The target is an NrtR DNA-binding winged helix domain-containing protein from Pseudomonadota.

Target sequence: MPVDELKNYSLAFDHEKIITAALHRLRQKTMYSLLPVYCLPETFTHGQLLEATEVILGQSIQRKSLIRRFEASGMFEDTGESVATGTRKARLWRRKPNVDFHFFSRNLLTD

Starting antibody Fv, with the heavy and light chains each numbered sequentially: VH: EVQLQESGAELMKPGASVKISCKATGYTFTKYDIEWIKQRPGHSLEWIGEIEVSDGDGYYNEKVKGKVTFTADASSNTAYMQLSSLTSEDSAVYYCAREDRHNAYWGQGTTLTVSS VL: DIELTQSPATLSVTPGDSVSLSCRASQSVLDELHWYQQKSHESPRLLIKYITESASGIPSRFSGSGSGTDFTLSINSVETEDFGVYFCQQQFLSPVTFGGGTKLDIK

Backbone model:
């Protein structure tokens, strides 16, 4: 359900605050993890992950920054397949089975 | 040893086009992006964009859309940046760079002077 | 565009002094904050990546710290070869941006 439609359900002021807080938490988690991957199909491209991440964050990020985090996570594998994206092909990826979800520290990729 | 060697200084007139080259040695050229950075005299560094060498896809700073085109030639291990419709504001040193997780490697810079 | 504000603009010191250079981002850049040194008529040289990680061959007197929007480059016991301009760079948000620089001069 779109966020704007939630407002139309006659939300009390307290309920609107709760929804706004949840969106803020989602955006914070998206900055420190690859959580947007759960919004994607089982197989996906780096471009799909970037788009989902940018939609959730509401701003553009560096593709290389996202790809570095993607590769560092160890959570994903190359399917060996590609999909057409206009005049080019993009590699398809999927989550590895039985790999723990990787959360970055509040300073991503630092320890 | 990773090295990036840029083409020599250019003196150009307004309205012309120029193509600056960046030859890479010491690594597998197609494994890394090439970034391009501008530095005008007395100014800081300005990111122009990058080319994903493996695919030929360019990613540009919005400020330079329509002015700059990136290309790469894997057979010669060389990346190119073309600037069109030159003005005096394009007078600068232009760097190519390649980075990885731990390090960054920069060309020596190409000085472009645009004067009438 | 993300602004990186460096201060001071110029810092005059005697060799042997220890100094701190500030970089403040207009919004969070996570850990994608890097430091470069540039000497007159030379290409930029990477010092520190990801706030704290020294690049290869960088003397241990250079160190970085900070988080989120406030970052510091520290030089412990400045040497004559350290004079030049220092830039911070963020690589999280598009476009990549650099700070205006801090010039480190001999007093």
């Amino acid at each position: 359900m779109p966020v704007d439609e939630l407002k139309n359900y006659s939300l009390a002021f307290d309920h609107e605050k709760i929804i706004t807080a949840a969106l803020h938490r989602l955006r914070q988690k998206t900055m420190y993890s690859l959580l947007p991957v759960y919004c994607l199909p089982e197989t996906f491209t780096h471009g799909q992950l970037l788009e989902a991440t940018e939609v959730i964050l509401g701003q553009s990020i560096q593709r290389k920054s996202l790809i570095r985090r993607f590769e560092a996570s160890g959570m994903f594998e190359d399917t060996g397949e590609s999909v057409a994206t206009g005049t080019r092909k993009a590699r398809l990826w999927r989550r590895k089975p039985n790999v723990d979800f990787h959360f970055f520290s509040r300073n991503l990729l630092t320890d | 040893e990773v090295q990036l060697q840029e083409s020599g200084a250019e003196l150009m007139k307004p309205g012309a086009s120029v193509k600056i080259s960046c030859k890479a040695t010491g690594y597998t050229f197609t494994k890394y992006d090439i970034e391009w950075i501008k530095q005008r005299p007395g100014h800081s560094l300005e990111w122009i964009g990058e080319i994903e060498v493996s695919d030929g896809d360019g990613y540009y700073n919005e400020k330079v859309k329509g002015k700059v085109t990136f290309t790469a030639d894997a057979s010669s291990n060389t990346a190119y940046m073309q600037l069109s419709s030159l003005t005096s504001e394009d007078s600068a040193v232009y760097y190519c760079a390649r980075e990885d997780r731990h390090n960054a490697y920069w060309g020596q810079g190409t000085t472009l002077t645009v004067s009438s | 565009d993300i602004e990186l504000t460096q201060s001071p603009a110029t810092l005059s010191v005697t060799p042997g002094d220890s100094v701190s250079l500030s970089c403040r981002a207009s919004q969070s850049v996570l850990d994608e904050l890097h430091w470069y040194q540039q000497k007159s008529h030379e290409s930029p040289r990477l010092l520190i990546k990801y706030i704290t990680e020294s690049a290869s061959g960088i003397p241990s007197r250079f160190s970085g710290s900070g988080s989120g929007t406030d970052f510091t480059l520290s030089i412990n016991s400045v040497e004559t070869e350290d004079f030049g301009v220092y830039f911070c760079q963020q690589q999280f948000l598009s476009p990549v941006t650099f700070g205006g620089g801090t010039k480190l001069d001999i007093k």

Every structure here is computed rather than measured, as is every gain, loss or lack of change in binding.

We begin with light L30F, in CDR-L1, where the leucine rests against M31 and Y32 on a target helix. The mutant is predicted to bind far more weakly than our reference, the starting design. It has no reliable modelled position on the target. Phenylalanine is still hydrophobic, so the likely trouble is fitting a broad, rigid ring into this space.

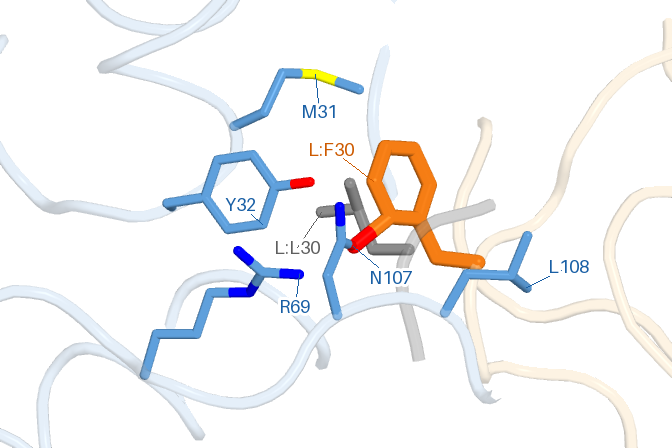
Light L30F near target M31, Y32 and R69, with the old side chain in gray, the new one in orange and the target's residues in blue. In every panel, a dashed line is a polar contact in that particular model; only those that persist from model to model count as bonds in the text.

Now take light P95T, in CDR-L3. This proline only grazes target Q62. The substitution is predicted to diminish binding sharply, and the model cannot place the mutant with confidence. So slight a contact hardly explains the loss. Proline restricts the backbone, though, and it may hold the neighboring residues in shape for the target.

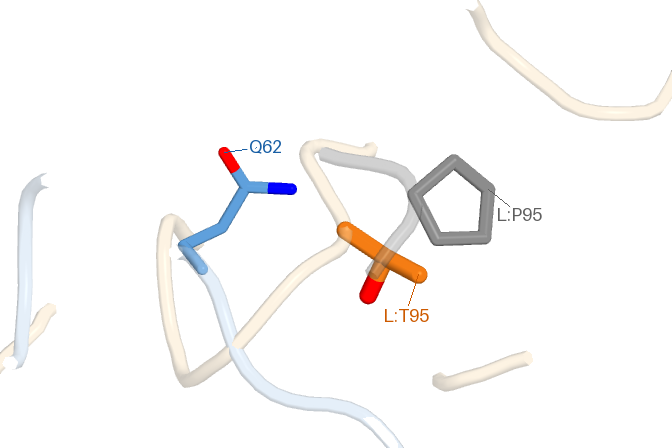
Light P95T beside target Q62, overlaid on the reference complex.

Next door is light S94W. The serine lies against target S60, shares a backbone hydrogen bond with it, and also hydrogen-bonds to Q62 and the backbone of I61. The predicted effect is strongly negative, with no dependable binding geometry. Tryptophan lacks serine's hydroxyl and is much larger, so it probably prevents this close approach between the two loops.

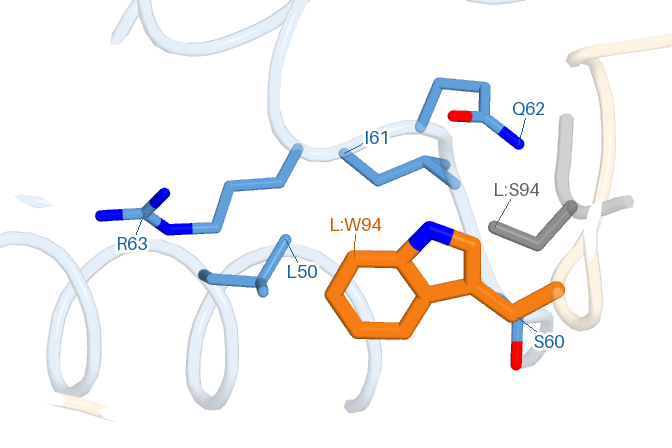
Light S94W with target S60, I61, Q62 and R63.

Our next mutant combines heavy E35W, light S28Y and light E32N. Heavy E35, in CDR-H1, forms a salt bridge with target K64. In CDR-L1, light S28 brushes target M31, while light E32 hydrogen-bonds to S65 and pairs with R68 and R69. The combination is computed to be highly unfavorable, and its placement is uncertain. Removing acids that face a basic helix is a plausible cause, but so is the added bulk, and we cannot separate the substitutions.

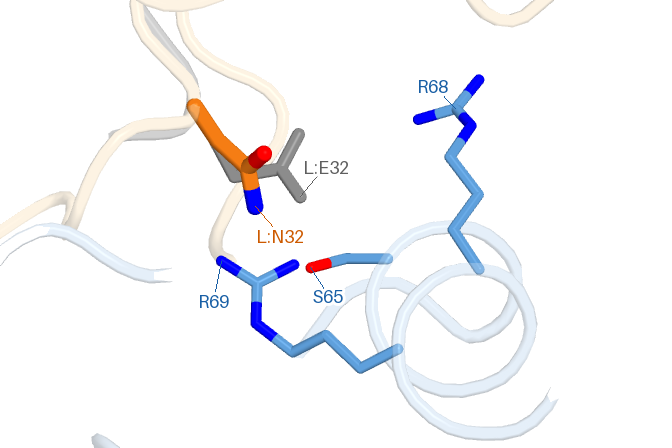
Light E32N facing target S65, R68 and R69, superimposed on the reference complex.

With light D31Q, we replace a CDR-L1 aspartate that lies against target N107. This mutant is predicted to bind more weakly. The side chain becomes longer and loses its charge, but no trustworthy complex emerges, and the original contact does not tell us why binding should suffer.

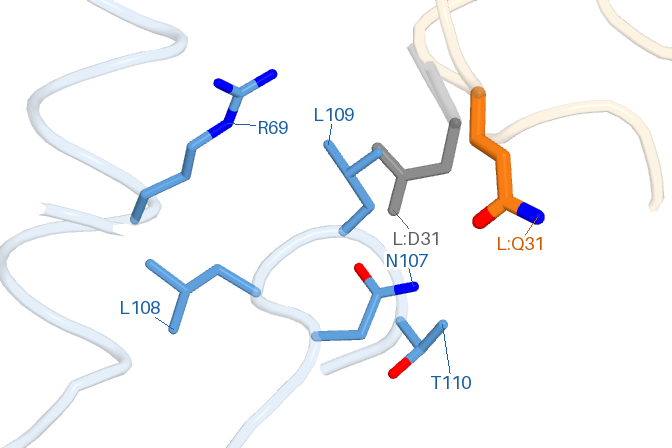
Light D31Q near target R69, N107, L109 and T110.

Back in CDR-L3, consider light L93Y, where the leucine leans on Q59 in the target loop. The substitution is predicted to boost binding greatly. Tyrosine keeps the Q59 contact and reaches target I61 as well. Light S94 also settles against I61, and farther away light Y50 meets target R68 and heavy D55 meets R88 more closely. The ring likely covers more of the loop's nonpolar surface than leucine can. This mutant becomes the reference.

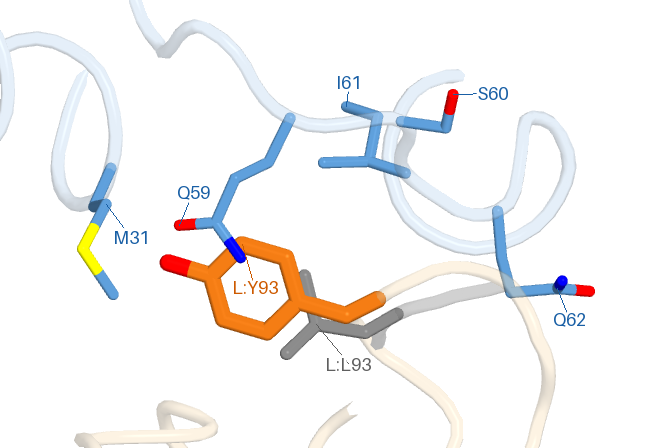
Light L93Y alongside target Q59, S60, I61 and Q62.

Further along that CDR comes light V96L, at a valine in contact with target Q62. Predicted binding is essentially unchanged. Leucine touches the same glutamine, while contacts elsewhere are traded. Target R68 pairs with heavy E99 instead of light E32, loses its packing with light Y50 and comes near the positive light K49. Target R69 gains light D31 and loses light F92. These shifts may simply cancel, and we keep the valine.

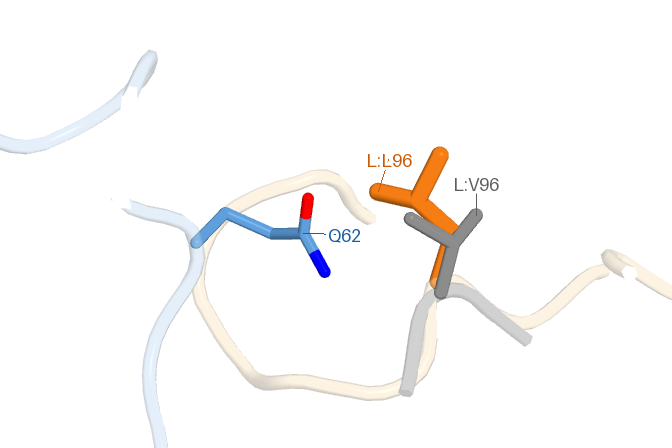
Light V96L next to target Q62.

Now we make light Y50F, Y93R and P95L together. Y50, in CDR-L2, lies against target R68 and hydrogen-bonds to it, Y93 covers target Q59 and I61, and P95 skims Q62. The predicted effect is heavily negative, and the model finds no convincing arrangement. The mutant gives up a hydroxyl, a useful ring and the proline at once. The earlier threonine mutant makes the proline a suspect, but any of these could contribute.

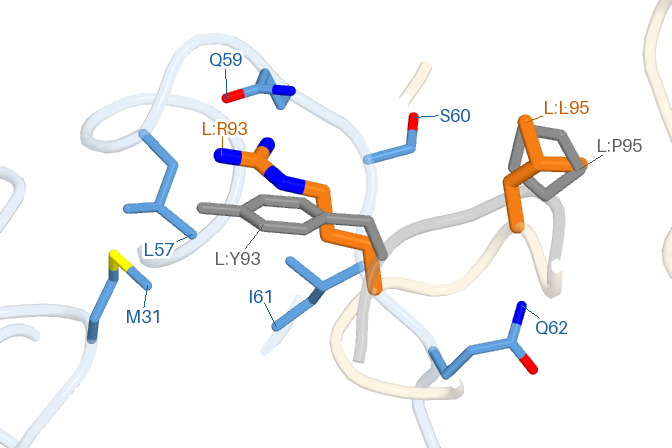
Light Y93R and P95L near target Q59, I61 and Q62, laid over the reference complex.

Light Q91R changes a CDR-L3 glutamine that makes only glancing contact with target Q62 and S65. It is computed to be favorable. The arginine's own contacts are just as faint, but target K64 changes partners, leaving heavy E35 and E99 for heavy D33. Perhaps the new positive charge encourages that rearrangement, although the contacts do not really explain the gain. We carry R91 forward with Y93 as the new reference.

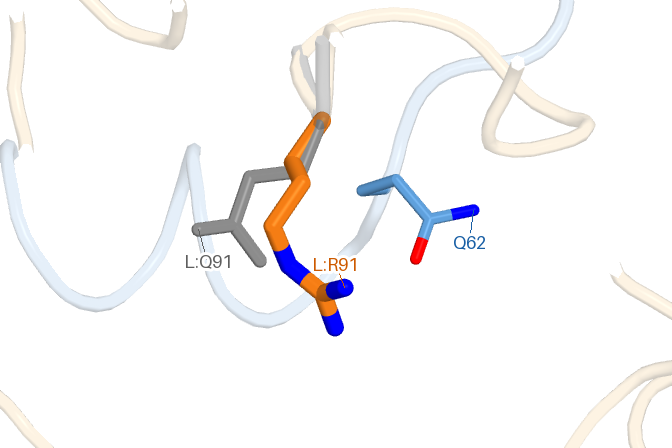
Light Q91R in the vicinity of target Q62.

The next mutant carries heavy D33N, heavy G56A and light Y50E. Heavy D33, in CDR-H1, now forms salt bridges with target R63 and K64. Heavy G56, in CDR-H2, has no lasting target contact, and light Y50 rests on target R68. This mutant is predicted to bind much more weakly, with no well-defined complex. Neutralizing D33 could be costly, but so could losing the tyrosine ring or glycine's backbone freedom.

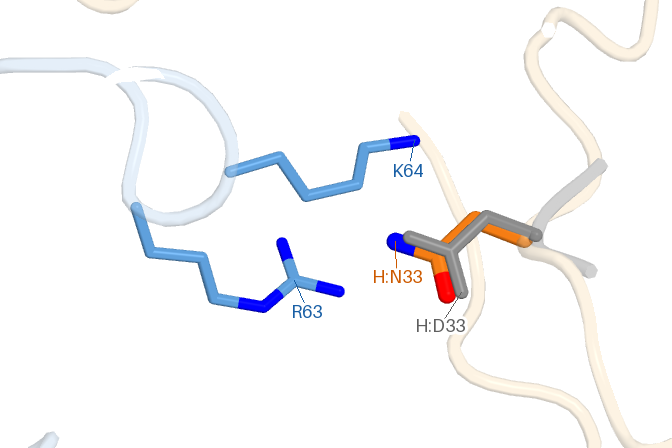
Heavy D33N opposite target R63 and K64, overlaid on the reference complex.

Heavy E50Q, in CDR-H2, is a single substitution at a glutamate that also pairs with target R63 and K64. It is predicted to diminish binding severely, and the mutant cannot be positioned reliably. Glutamine has nearly the same size and shape and can still form hydrogen bonds. We can therefore infer that the negative charge matters against these basic side chains.

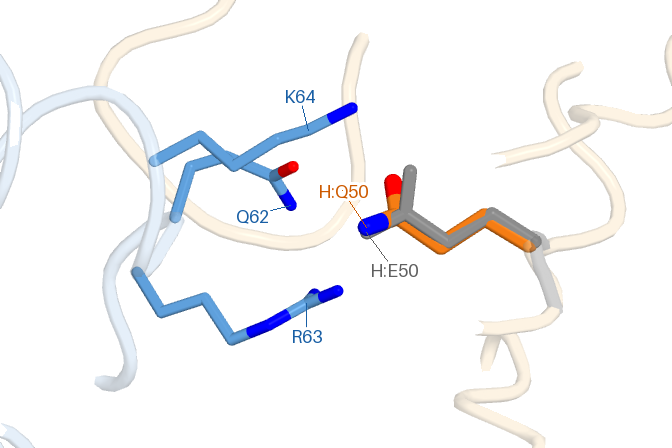
Heavy E50Q with target Q62, R63 and K64, superimposed on the reference complex.

We return to CDR-L1 for light D31I. In the current reference, this aspartate forms a salt bridge with target R68. The predicted effect is about neutral. Isoleucine instead touches target L109, as does heavy R101, and target R68 exchanges light E32 for heavy E99. Hydrophobic contact may make up for the lost ion pair, which the polar glutamine tried on the starting design would do less well. The reference keeps its aspartate.

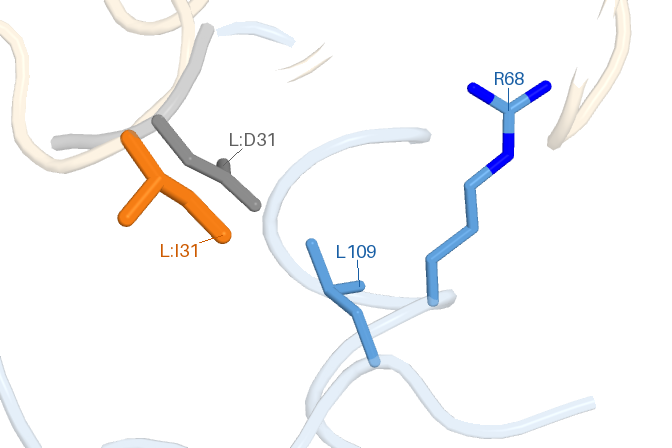
Light D31I with target R68 and L109.

Consider next heavy E50D with light L30P and E32Y. Heavy E50 holds target R63 and K64. Light L30 now nestles among target M31, Y32, R69 and L109, and light E32 hydrogen-bonds to S65 and pairs with R68. The set is computed to be very unfavorable, leaving the binding geometry unresolved. Aspartate keeps the charge but may fall short, proline may distort CDR-L1, and tyrosine cannot form a salt bridge. No one substitution can be singled out.

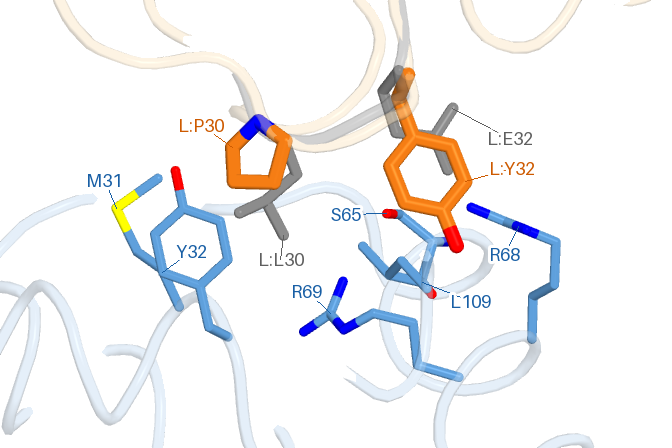
Light E32Y and L30P near target M31, Y32, S65, R68 and R69, laid over the reference complex.

Another mutant brings together heavy D55W, light S28A and light L30I. Heavy D55, in CDR-H2, lies against R88 on a target strand and forms a salt bridge with it. Light S28 hydrogen-bonds to target Y32, and light L30 sits among M31, Y32, R69 and L109. This mutant is predicted to bind more tightly.

Tryptophan stays against target R88, which gains a salt bridge with heavy E52. Alanine gives up the hydrogen bond and just brushes M31 and Y32, while isoleucine keeps all of leucine's partners. An aromatic ring suits arginine's flat, charged end, which may help, but the gain belongs to the set. All three substitutions enter the reference.

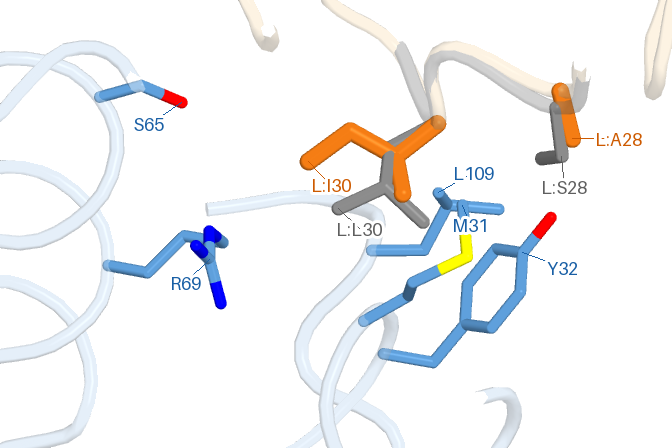
Light L30I and S28A with target M31, Y32, R69 and L109.

Then comes light I30K, at the isoleucine lodged against target M31, Y32, R69 and L109. The predicted effect is strongly negative, and the model settles on no credible complex. Lysine would put a charge against largely nonpolar neighbors and close to R69. Together with the phenylalanine result, this suggests a site suited to a medium-sized aliphatic side chain. The isoleucine stays.

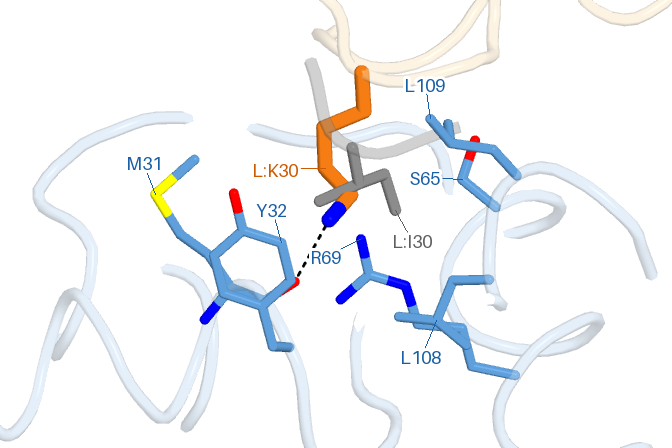
Light I30K among target M31, Y32, R69 and L109.

The best design overall thus carries heavy D55W and light S28A, L30I, Q91R and L93Y. It has a confidently modelled interface and is predicted to bind far more tightly than the starting antibody.

Its sequence is: VH: EVQLQESGAELMKPGASVKISCKATGYTFTKYDIEWIKQRPGHSLEWIGEIEVSWGDGYYNEKVKGKVTFTADASSNTAYMQLSSLTSEDSAVYYCAREDRHNAYWGQGTTLTVSS VL: DIELTQSPATLSVTPGDSVSLSCRASQAVIDELHWYQQKSHESPRLLIKYITESASGIPSRFSGSGSGTDFTLSINSVETEDFGVYFCQQRFYSPVTFGGGTKLDIK

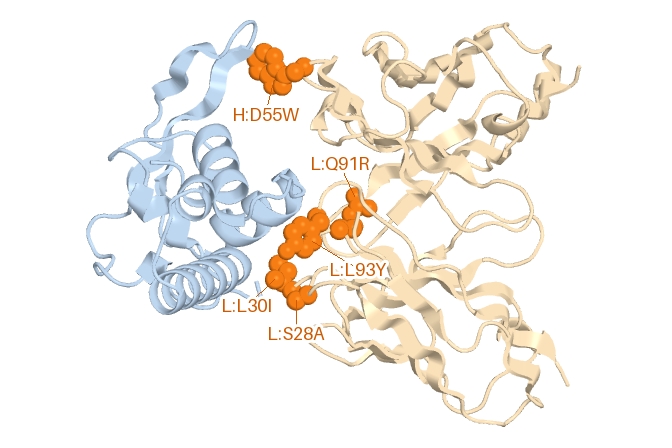
The whole final complex, with the target in pale blue, the binder in pale orange and the side chains that differ from the start as orange spheres.

So what does this target want? The predictions favor acids facing its basic helix: heavy E50 and D33 for R63 and K64, and light E32 for R68, with the ring of light Y50 alongside. Only E50 is tested alone, so the case for it is strongest. At target R88, they favor a design with tryptophan at heavy 55 and the acids E52 and D57 nearby. Charge is not a universal rule, since light 31 tolerates isoleucine and arginine is favored at light 91 even though it ends up close to target K64.

Along the target loop from Q59 to Q62, the predictions favor a close-fitting CDR-L3, with the aromatic F92 and Y93 covering I61, a small hydrogen-bonding serine at 94, proline at 95, and valine or leucine at 96. Against target M31 and Y32, they favor leucine or isoleucine at light 30. They argue against phenylalanine or lysine there, glutamine at light 31, bulk at light 94, replacing light P95, and neutralizing heavy E50.